# Tuning a nanobody against Trichuris adenylate kinase isoenzyme 6

The target is the adenylate kinase isoenzyme 6 homolog from Trichuris. The site is an acid-rich surface of helices, loops and strands, with hydrophobic side chains mixed in. The binder is a 124-residue nanobody (VHH).

Target sequence: MVRRSKPNFLIAGTPGTGKTTVCNRVVQLAPLELINLSNLAREHGFLKEFDDTFQCPVVDEDKLFSYVEKKLLQGNCIVDYHACDIFTPRTIDAVFVLRCDTEILYDRLVSRGYGPTKLQSNMECEIFDSLLEEAMNAFPHDHVFALKNNNEQDVEVNAKLIVSQYRSWKQPDDKRCSKKAGLCSSSE

Starting nanobody: QVQLQESGGGLVQPGGSLRLSCAASGRDPSTPRDGWFRQAPGKGREFVASIRRRTGFTDYTDSVKGRFTISRDNAKNTMYLQMNNLKPEDTATYYCARSVSSGGRGSESGYYHWGQGTQVTVSS

Co-folded model of the target and the binder:
Amino acid sequence: MVRRSKPNFLIAGTPGTGKTTVCNRVVQLAPLELINLSNLAREHGFLKEFDDTFQCPVVDEDKLFSYVEKKLLQGNCIVDYHACDIFTPRTIDAVFVLRCDTEILYDRLVSRGYGPTKLQSNMECEIFDSLLEEAMNAFPHDHVFALKNNNEQDVEVNAKLIVSQYRSWKQPDDKRCSKKAGLCSSSE
Amino acid sequence: QVQLQESGGGLVQPGGSLRLSCAASGRDPSTPRDGWFRQAPGKGREFVASIRRRTGFTDYTDSVKGRFTISRDNAKNTMYLQMNNLKPEDTATYYCARSVSSGGRGSESGYYHWGQGTQVTVSS
Repeated sequence: MVRRSKPNFLIAGTPGTGKTTVCNRVVQLAPLELINLSNLAREHGFLKEFDDTFQCPVVDEDKLFSYVEKKLLQGNCIVDYHACDIFTPRTIDAVFVLRCDTEILYDRLVSRGYGPTKLQSNMECEIFDSLLEEAMNAFPHDHVFALKNNNEQDVEVNAKLIVSQYRSWKQPDDKRCSKKAGLCSSSE
Repeated sequence: QVQLQESGGGLVQPGGSLRLSCAASGRDPSTPRDGWFRQAPGKGREFVASIRRRTGFTDYTDSVKGRFTISRDNAKNTMYLQMNNLKPEDTATYYCARSVSSGGRGSESGYYHWGQGTQVTVSS
């Protein structure tokens, strides 16, 4: 029974789908605290051994989550990360999975300098809907949103949608009146 | 370099059970996600099950849901696949695999440390 006064949102997506850009726009429009997990891991040294195959450090998820969980229990956070099931509904109230057309994503990842193995892994993740399926497996279906995010217009539309969800967000009651649209009584 | 070794395969009658183990040796850091894959003769390797280490979230291919259970003993750095109510179509070489990627669930391309495989044969 963790009852937050304000929700926590996760903005997820394959690297290159524009998570940070959307998060930055959202915090310009609403007073959510931005948590960029990849930056936190790097800044606080929540990293393990370097992986020669993927040419990146392995994230120490235990340290990272322990640090962030305390902030999330207070609420009012927007989280930027490329994985969903490191979290549970205990700490994240909704997940917004950004999607990007494969041609656009490919070009972005190439411009980031991704090597062939990392590029292939991330492209396959997006093509097979792996993050959306991950979110659906870990969170209630009606709290998972898939958002197309190909360009600056999409960023604006998506940020406004996320802000709308933030402003209208109602924390679940004790489940006796948690039905959508107030259908637990005829008064709506 | 990590080396993964499966064990527990064998011949079993339909309806029987087996428990596969996957032990890691060498310099292997804890990984975000572990998985089991299988390959039947003449077919490609297919996803069976995965487990996220931190949260314990599991995922299964539809044909094994309710019959197979993936689990992990973090102290032993060992992963298991309990296979119950085995069917002839479960016959395959089973591979354990580990991923260092934080994102994605059962995608084969996200797994890069693989075991040698253990044979499971379900036959009367």

All structures and binding outcomes here are model predictions, with no assay behind them. Numbering runs sequentially along each chain, without an antibody scheme. Each round modifies the baseline, meaning the best design so far, and swaps are always in the binder.

## Round 1: R to H at position 33, F to N at position 57

Given these swaps, the variant is expected to bind less well than the starting design. In CDR1, R33 forms salt bridges with the target's D85 and E134, while F57 in CDR2 lies against target D85, T88 and A138. Mostly neutral histidine and small asparagine probably replace these poorly, but the variant has no reliable pose to check.

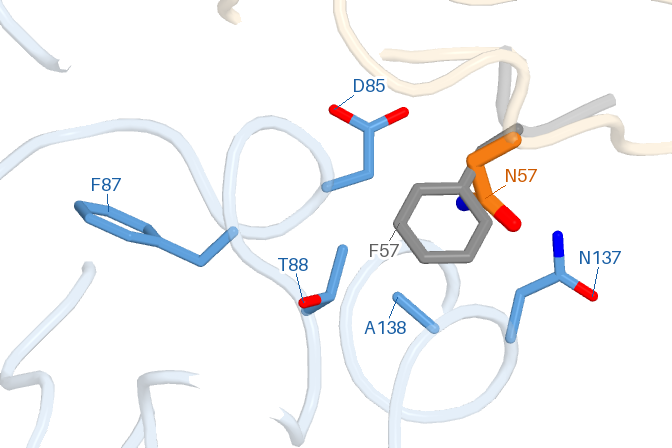
F to N at position 57 near target D85, T88 and A138, with the old side chain gray, the new one orange and target residues blue. In every panel, a dashed line is a polar contact in that particular model; the text follows the consensus of the predictions, so the two can differ.

## Round 2: S to R at position 101, Y to K at position 112

With these CDR3 swaps, predicted binding improves. S101 has no stable partner, whereas arginine reaches the target's N122 and hydrogen bonds to it. Y112 rests on target D51 and F54; lysine instead touches T53 and forms a salt bridge with D51. Either gain could outweigh the lost bridge from binder R53 to target D62. Both swaps carry forward.

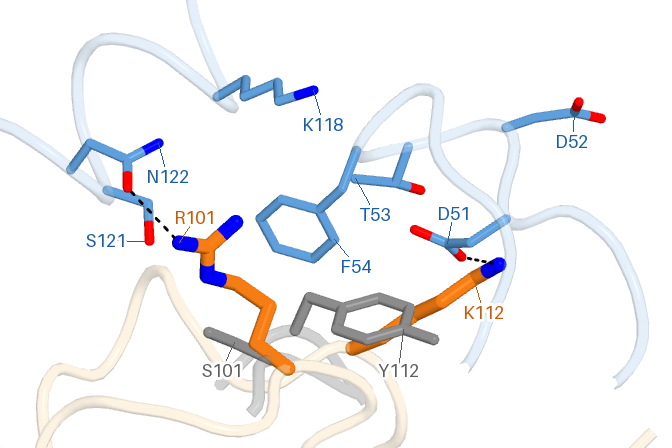
Y to K at position 112 and S to R at position 101, with target D51, T53, F54 and N122.

## Round 3: F to N at position 57, S to L at position 107

Binding after this pair is tentatively unchanged, so the baseline stays. N57 gives up the target's T88 and A138 but hydrogen bonds to the D85 backbone. In CDR3, L107 trades serine's hydrogen bond with target E124 for packing against E124, C125 and F128. The swaps may each be neutral, or may cancel out.

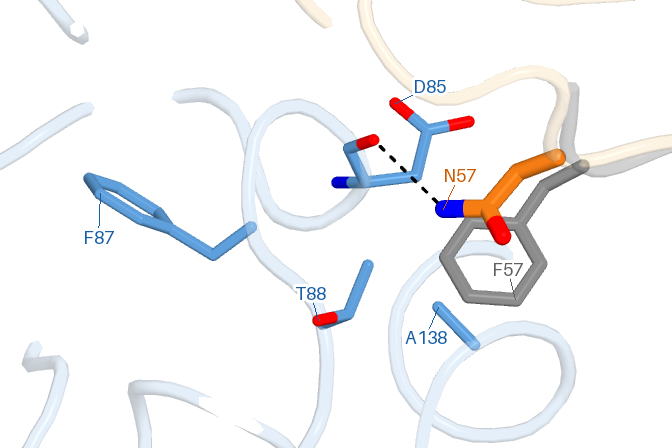
F to N at position 57, with target D85, T88 and A138.

## Round 4: K to D at position 112

With this swap, modelled association deteriorates sharply. The salt bridge to the target's D51 disappears, and aspartate sits against target F54 instead. Binder R101 also loses its hydrogen bond to target N122. The likely cause is the charge reversal, since an acid is a poor neighbor for D51. K112 stays.

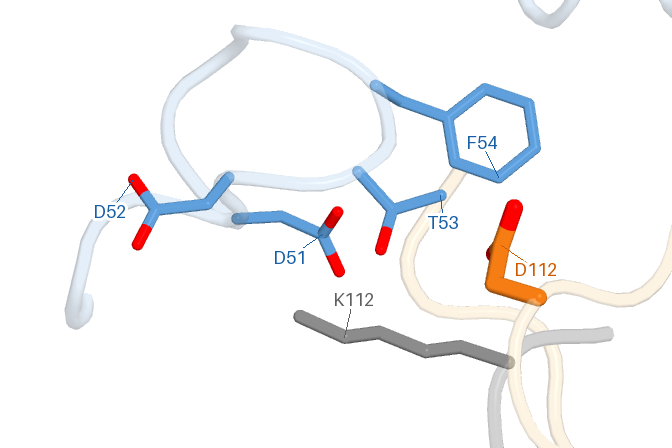
K to D at position 112, with target D51, T53 and F54.

## Round 5: D to I at position 28, R to M at position 33

Relative to the baseline, these CDR1 swaps are predicted to strongly disfavor the complex. D28 pairs with the target's K48, and R33 with its D85 and E134. Neither hydrophobic replacement can form a salt bridge, a plausible explanation, though no trustworthy pose emerges and the two effects can't be separated.

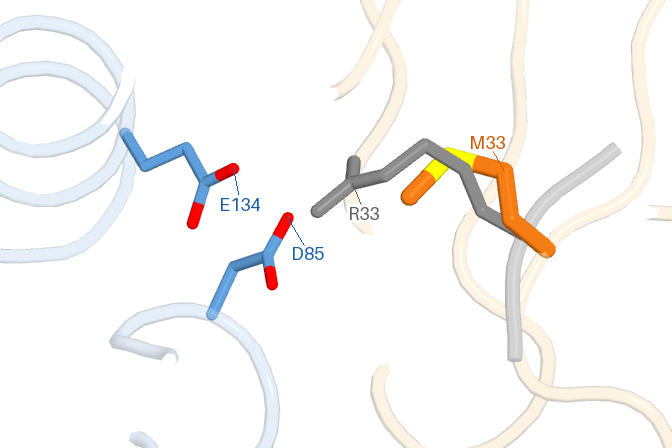
R to M at position 33, with target D85 and E134.

## Round 6: R to G at position 101, S to V at position 102

The predicted outcome for target engagement is a loss. Glycine gives up R101's hold on the target's N122. Valine exchanges S102's hydrogen bonds to target E61 and Y81 for packing on P15, H82, N122 and C125, plus a backbone bond to S121. Apparently that doesn't repay the lost polar contacts, which include those from binder R52 and G104 to target E134.

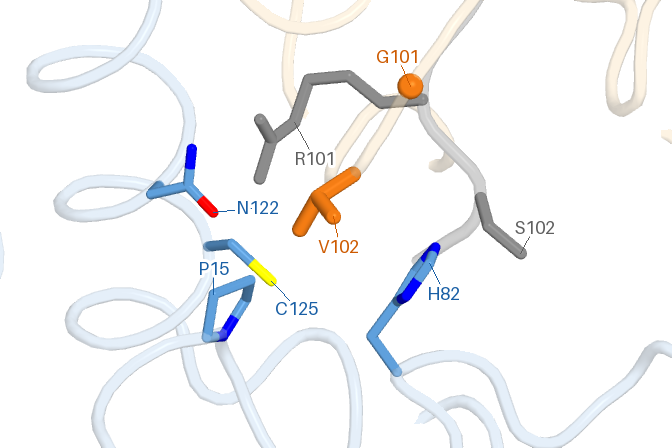
S to V at position 102 and R to G at position 101 near target P15, H82, N122 and C125, with the old binder overlaid on the new pose.

## Round 7: D to W at position 28, S to K at position 102

Given these swaps, the variant is expected to fall far short of the baseline. Tryptophan can't keep D28's salt bridge to the target's K48, and lysine may be too long for the spot where S102 bonds to target E61 and Y81. The model finds no convincing pose, so both explanations are guesses.

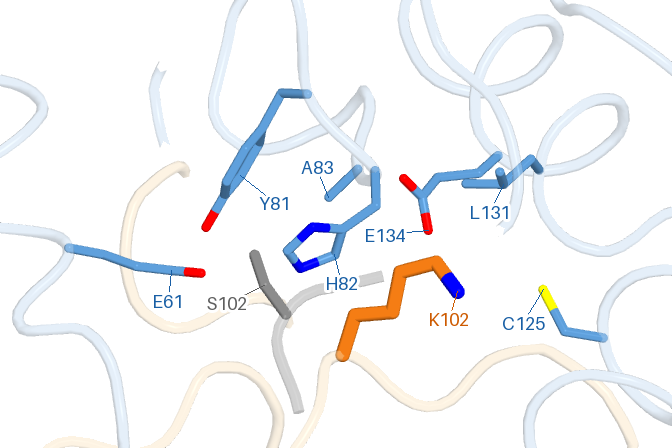
S to K at position 102, with target E61, Y81 and H82.

## Round 8: T to V at position 55

If this CDR2 swap is made, binding is likely to be much poorer. T55 hydrogen bonds to the backbone of the target's D85 and nestles against I86 and T88. Valine has nearly the same shape but no hydroxyl, which points to that hydrogen bond as an anchor, although the variant can't be placed with confidence.

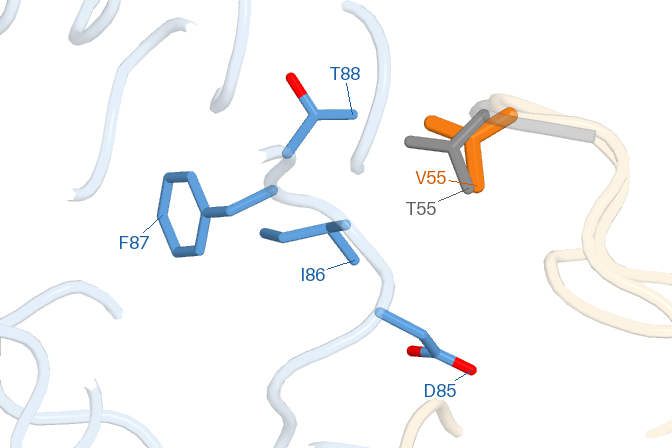
T to V at position 55, with target D85, I86, F87 and T88.

## Round 9: F to L at position 57, D to W at position 59

Binding after these CDR2 swaps is tentatively reduced. Leucine keeps the target's D85 and A138 but loses T88. D59 only grazes target N137, while tryptophan covers E133 and N137. Meanwhile, binder R52 and G104 let go of target E134, so the added bulk may shift the fit unfavorably.

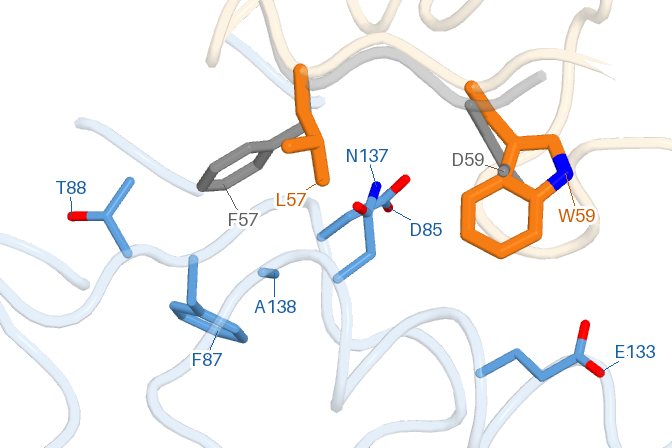
F to L at position 57 and D to W at position 59, with target D85, T88, E133, N137 and A138.

## Round 10: G to F at position 103, S to L at position 107

With these CDR3 swaps, predicted association improves. Where glycine merely brushes the target, F103 packs against its P15, H82, C125 and L131. L107 drops serine's hydrogen bond to target E124 and lies against E124 and C125. Binder S102 switches from target E61 and Y81 to H82. Burying this largely nonpolar patch probably helps, though neither swap is tested alone. Both join the baseline.

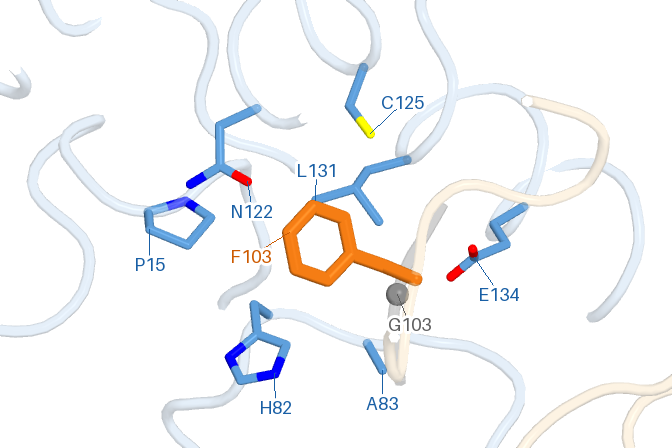
G to F at position 103, with target P15, H82, C125 and L131.

## Round 11: G to F at position 110

This CDR3 swap is predicted to leave complex formation about as it is. G110 skims the target's F54, and phenylalanine instead leans on target S121, which loses its hydrogen bond from binder S109. A ring against a small polar residue presumably gains little. Glycine stays.

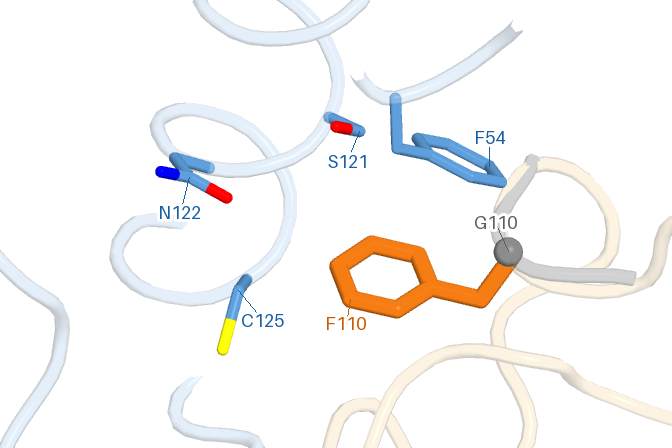
G to F at position 110, with target F54 and S121.

## Round 12: F to R at position 103, L to I at position 107

The modelled result of this pair is weaker engagement. R103 hydrogen bonds to the target's N122 and H82 backbone and still touches L131, but abandons P15 and C125. I107 keeps leucine's partners and adds target F128. That makes the replacement of a ring by a charge in a nonpolar patch the likelier culprit.

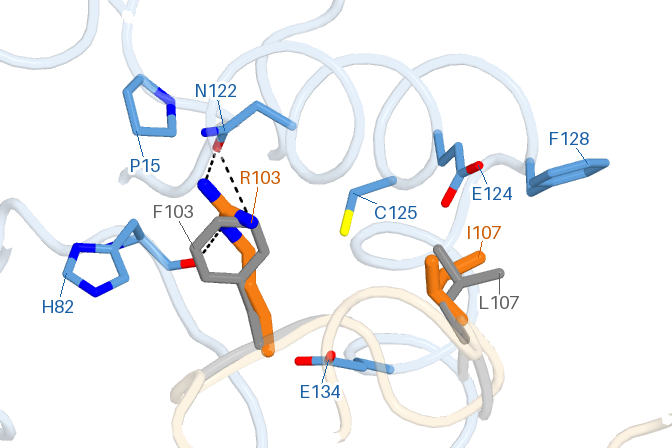
F to R at position 103 and L to I at position 107, with target P15, H82, N122, C125 and F128.

## Round 13: R to L at position 27, F to D at position 57

Given these swaps, the variant is expected to trail the baseline. In CDR1, leucine loses R27's salt bridge to the target's E49 and finds no lasting substitute. D57 hydrogen bonds to target N137, but gives up the ring's packing and puts a negative charge beside D85. Both swaps plausibly worsen the charge match.

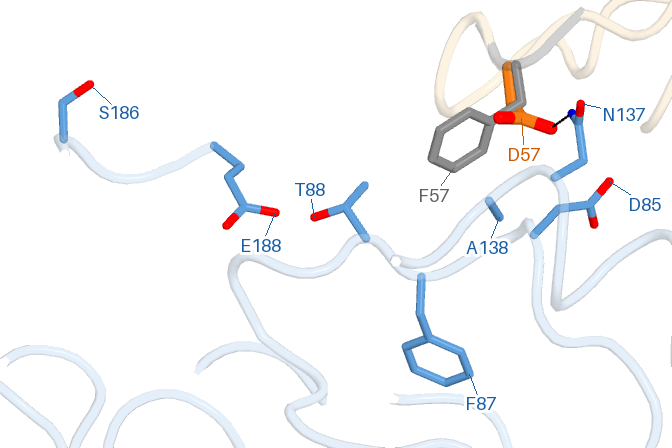
F to D at position 57, with target D85, T88, N137 and A138.

## Round 14: T to L at position 58, R to G at position 105

If these swaps are made, binding is likely to be far poorer. The backbone hydrogen bond from CDR2's position 58 to the target's N137 vanishes. So do CDR3 R105's salt bridge to target E133 and its packing on S130 and E134. The nanobody adopts a different pose, perhaps because both holds on that helix go together.

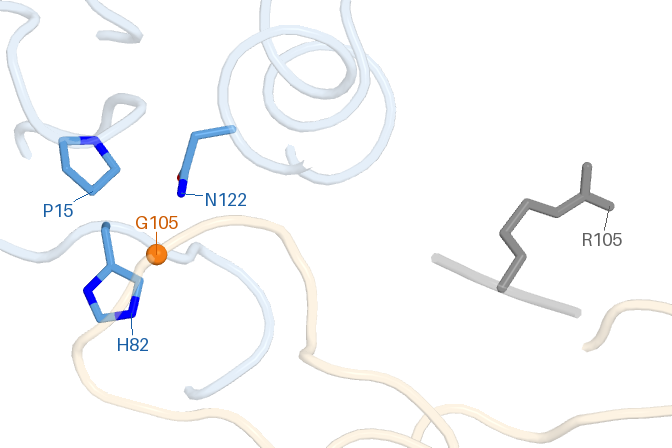
R to G at position 105 near target P15, H82 and N122, with the old binder overlaid on the new pose.

## Round 15: F to W at position 57, R to F at position 101

Predicted binding after this pair is greatly reduced. W57 keeps only the target's D85, losing T88 and A138, so the larger ring seems to fit badly. F101 packs on target D51, F54 and C56 but can't make arginine's hydrogen bonds to S121 and N122. Either could drive the drop.

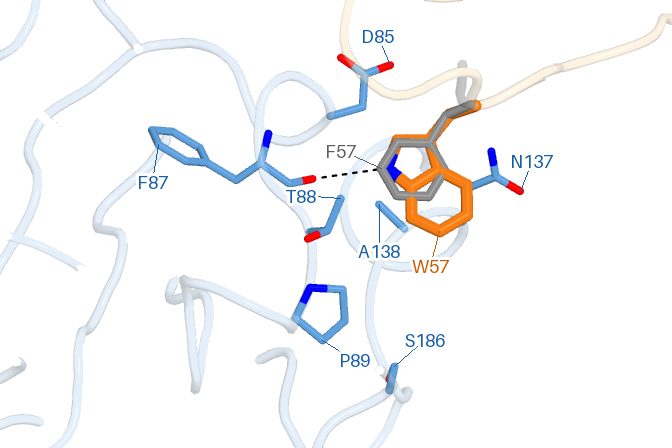
F to W at position 57, with target D85, T88 and A138.

## Round 16: R to Y at position 33

With this swap, modelled association improves. Arginine's salt bridges to the target's D85 and E134 give way to a tyrosine that both packs on D85 and hydrogen bonds to it. Binder R105 leaves target E133 and pairs with D85, so that acid still has a positive partner. This division of labor may explain the gain, and Y33 carries forward.

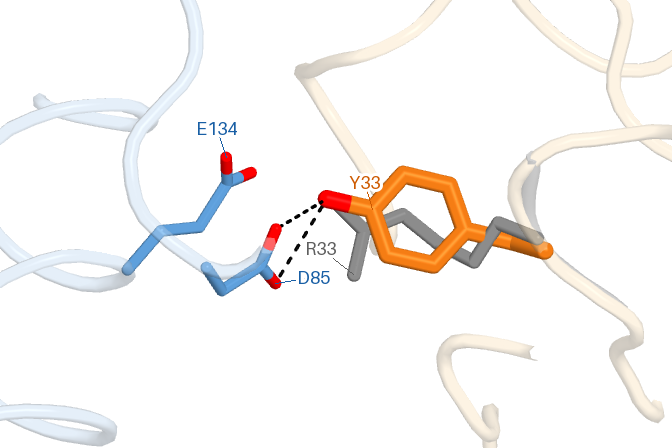
R to Y at position 33, with target D85 and E134.

## Round 17: Y to H at position 33, R to I at position 105

Relative to the baseline, these swaps are predicted to disfavor the complex. The shorter histidine hardly reaches the target's D85. I105 keeps the backbone hydrogen bond and packing with target E134, but can't form the salt bridge to D85. Removing both partners from that acid probably accounts for the decline.

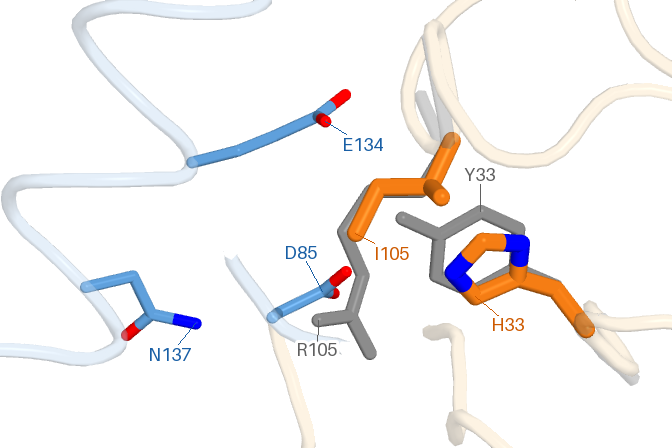
R to I at position 105 and Y to H at position 33, with target D85, E134 and N137.

## The resulting design

The best design comes from round 16 and differs from the start at Y33, R101, F103, L107 and K112. It is predicted to bind far better, and its interface is modelled with confidence.

Final nanobody: QVQLQESGGGLVQPGGSLRLSCAASGRDPSTPYDGWFRQAPGKGREFVASIRRRTGFTDYTDSVKGRFTISRDNAKNTMYLQMNNLKPEDTATYYCARSVRSFGRGLESGYKHWGQGTQVTVSS

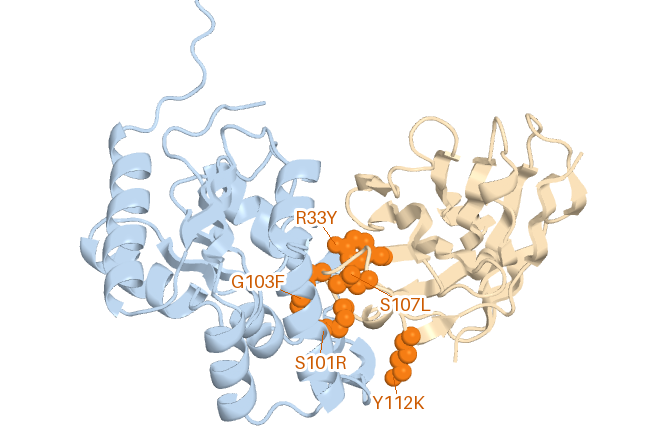
The final complex, with the target pale blue, the binder pale orange and side chains that differ from the start as orange spheres.

## What this target wants

The predictions favor surrounding the target's D85 with complementary partners: the binder's Y33 for packing and hydrogen bonding, R52 and R105 for charge, and T55's hydroxyl for the backbone. Binder R54 lies across target E61 and F65, and F57 covers T88 and A138.

In CDR3, they favor a hydrophobic ring at 103 against target P15, H82, C125 and L131, with leucine alongside at 107. They also favor a long hydrogen bond donor at 101 for target S121 and N122, a small polar residue at 102, and a positive charge at 112 for target D51.

The clearest things to avoid are an acid at binder position 112 and loss of the hydroxyl at 55. Paired swaps also caution against an acid or tryptophan at 57, a charge at 103, and stripping the charges from 27, 28 or 105.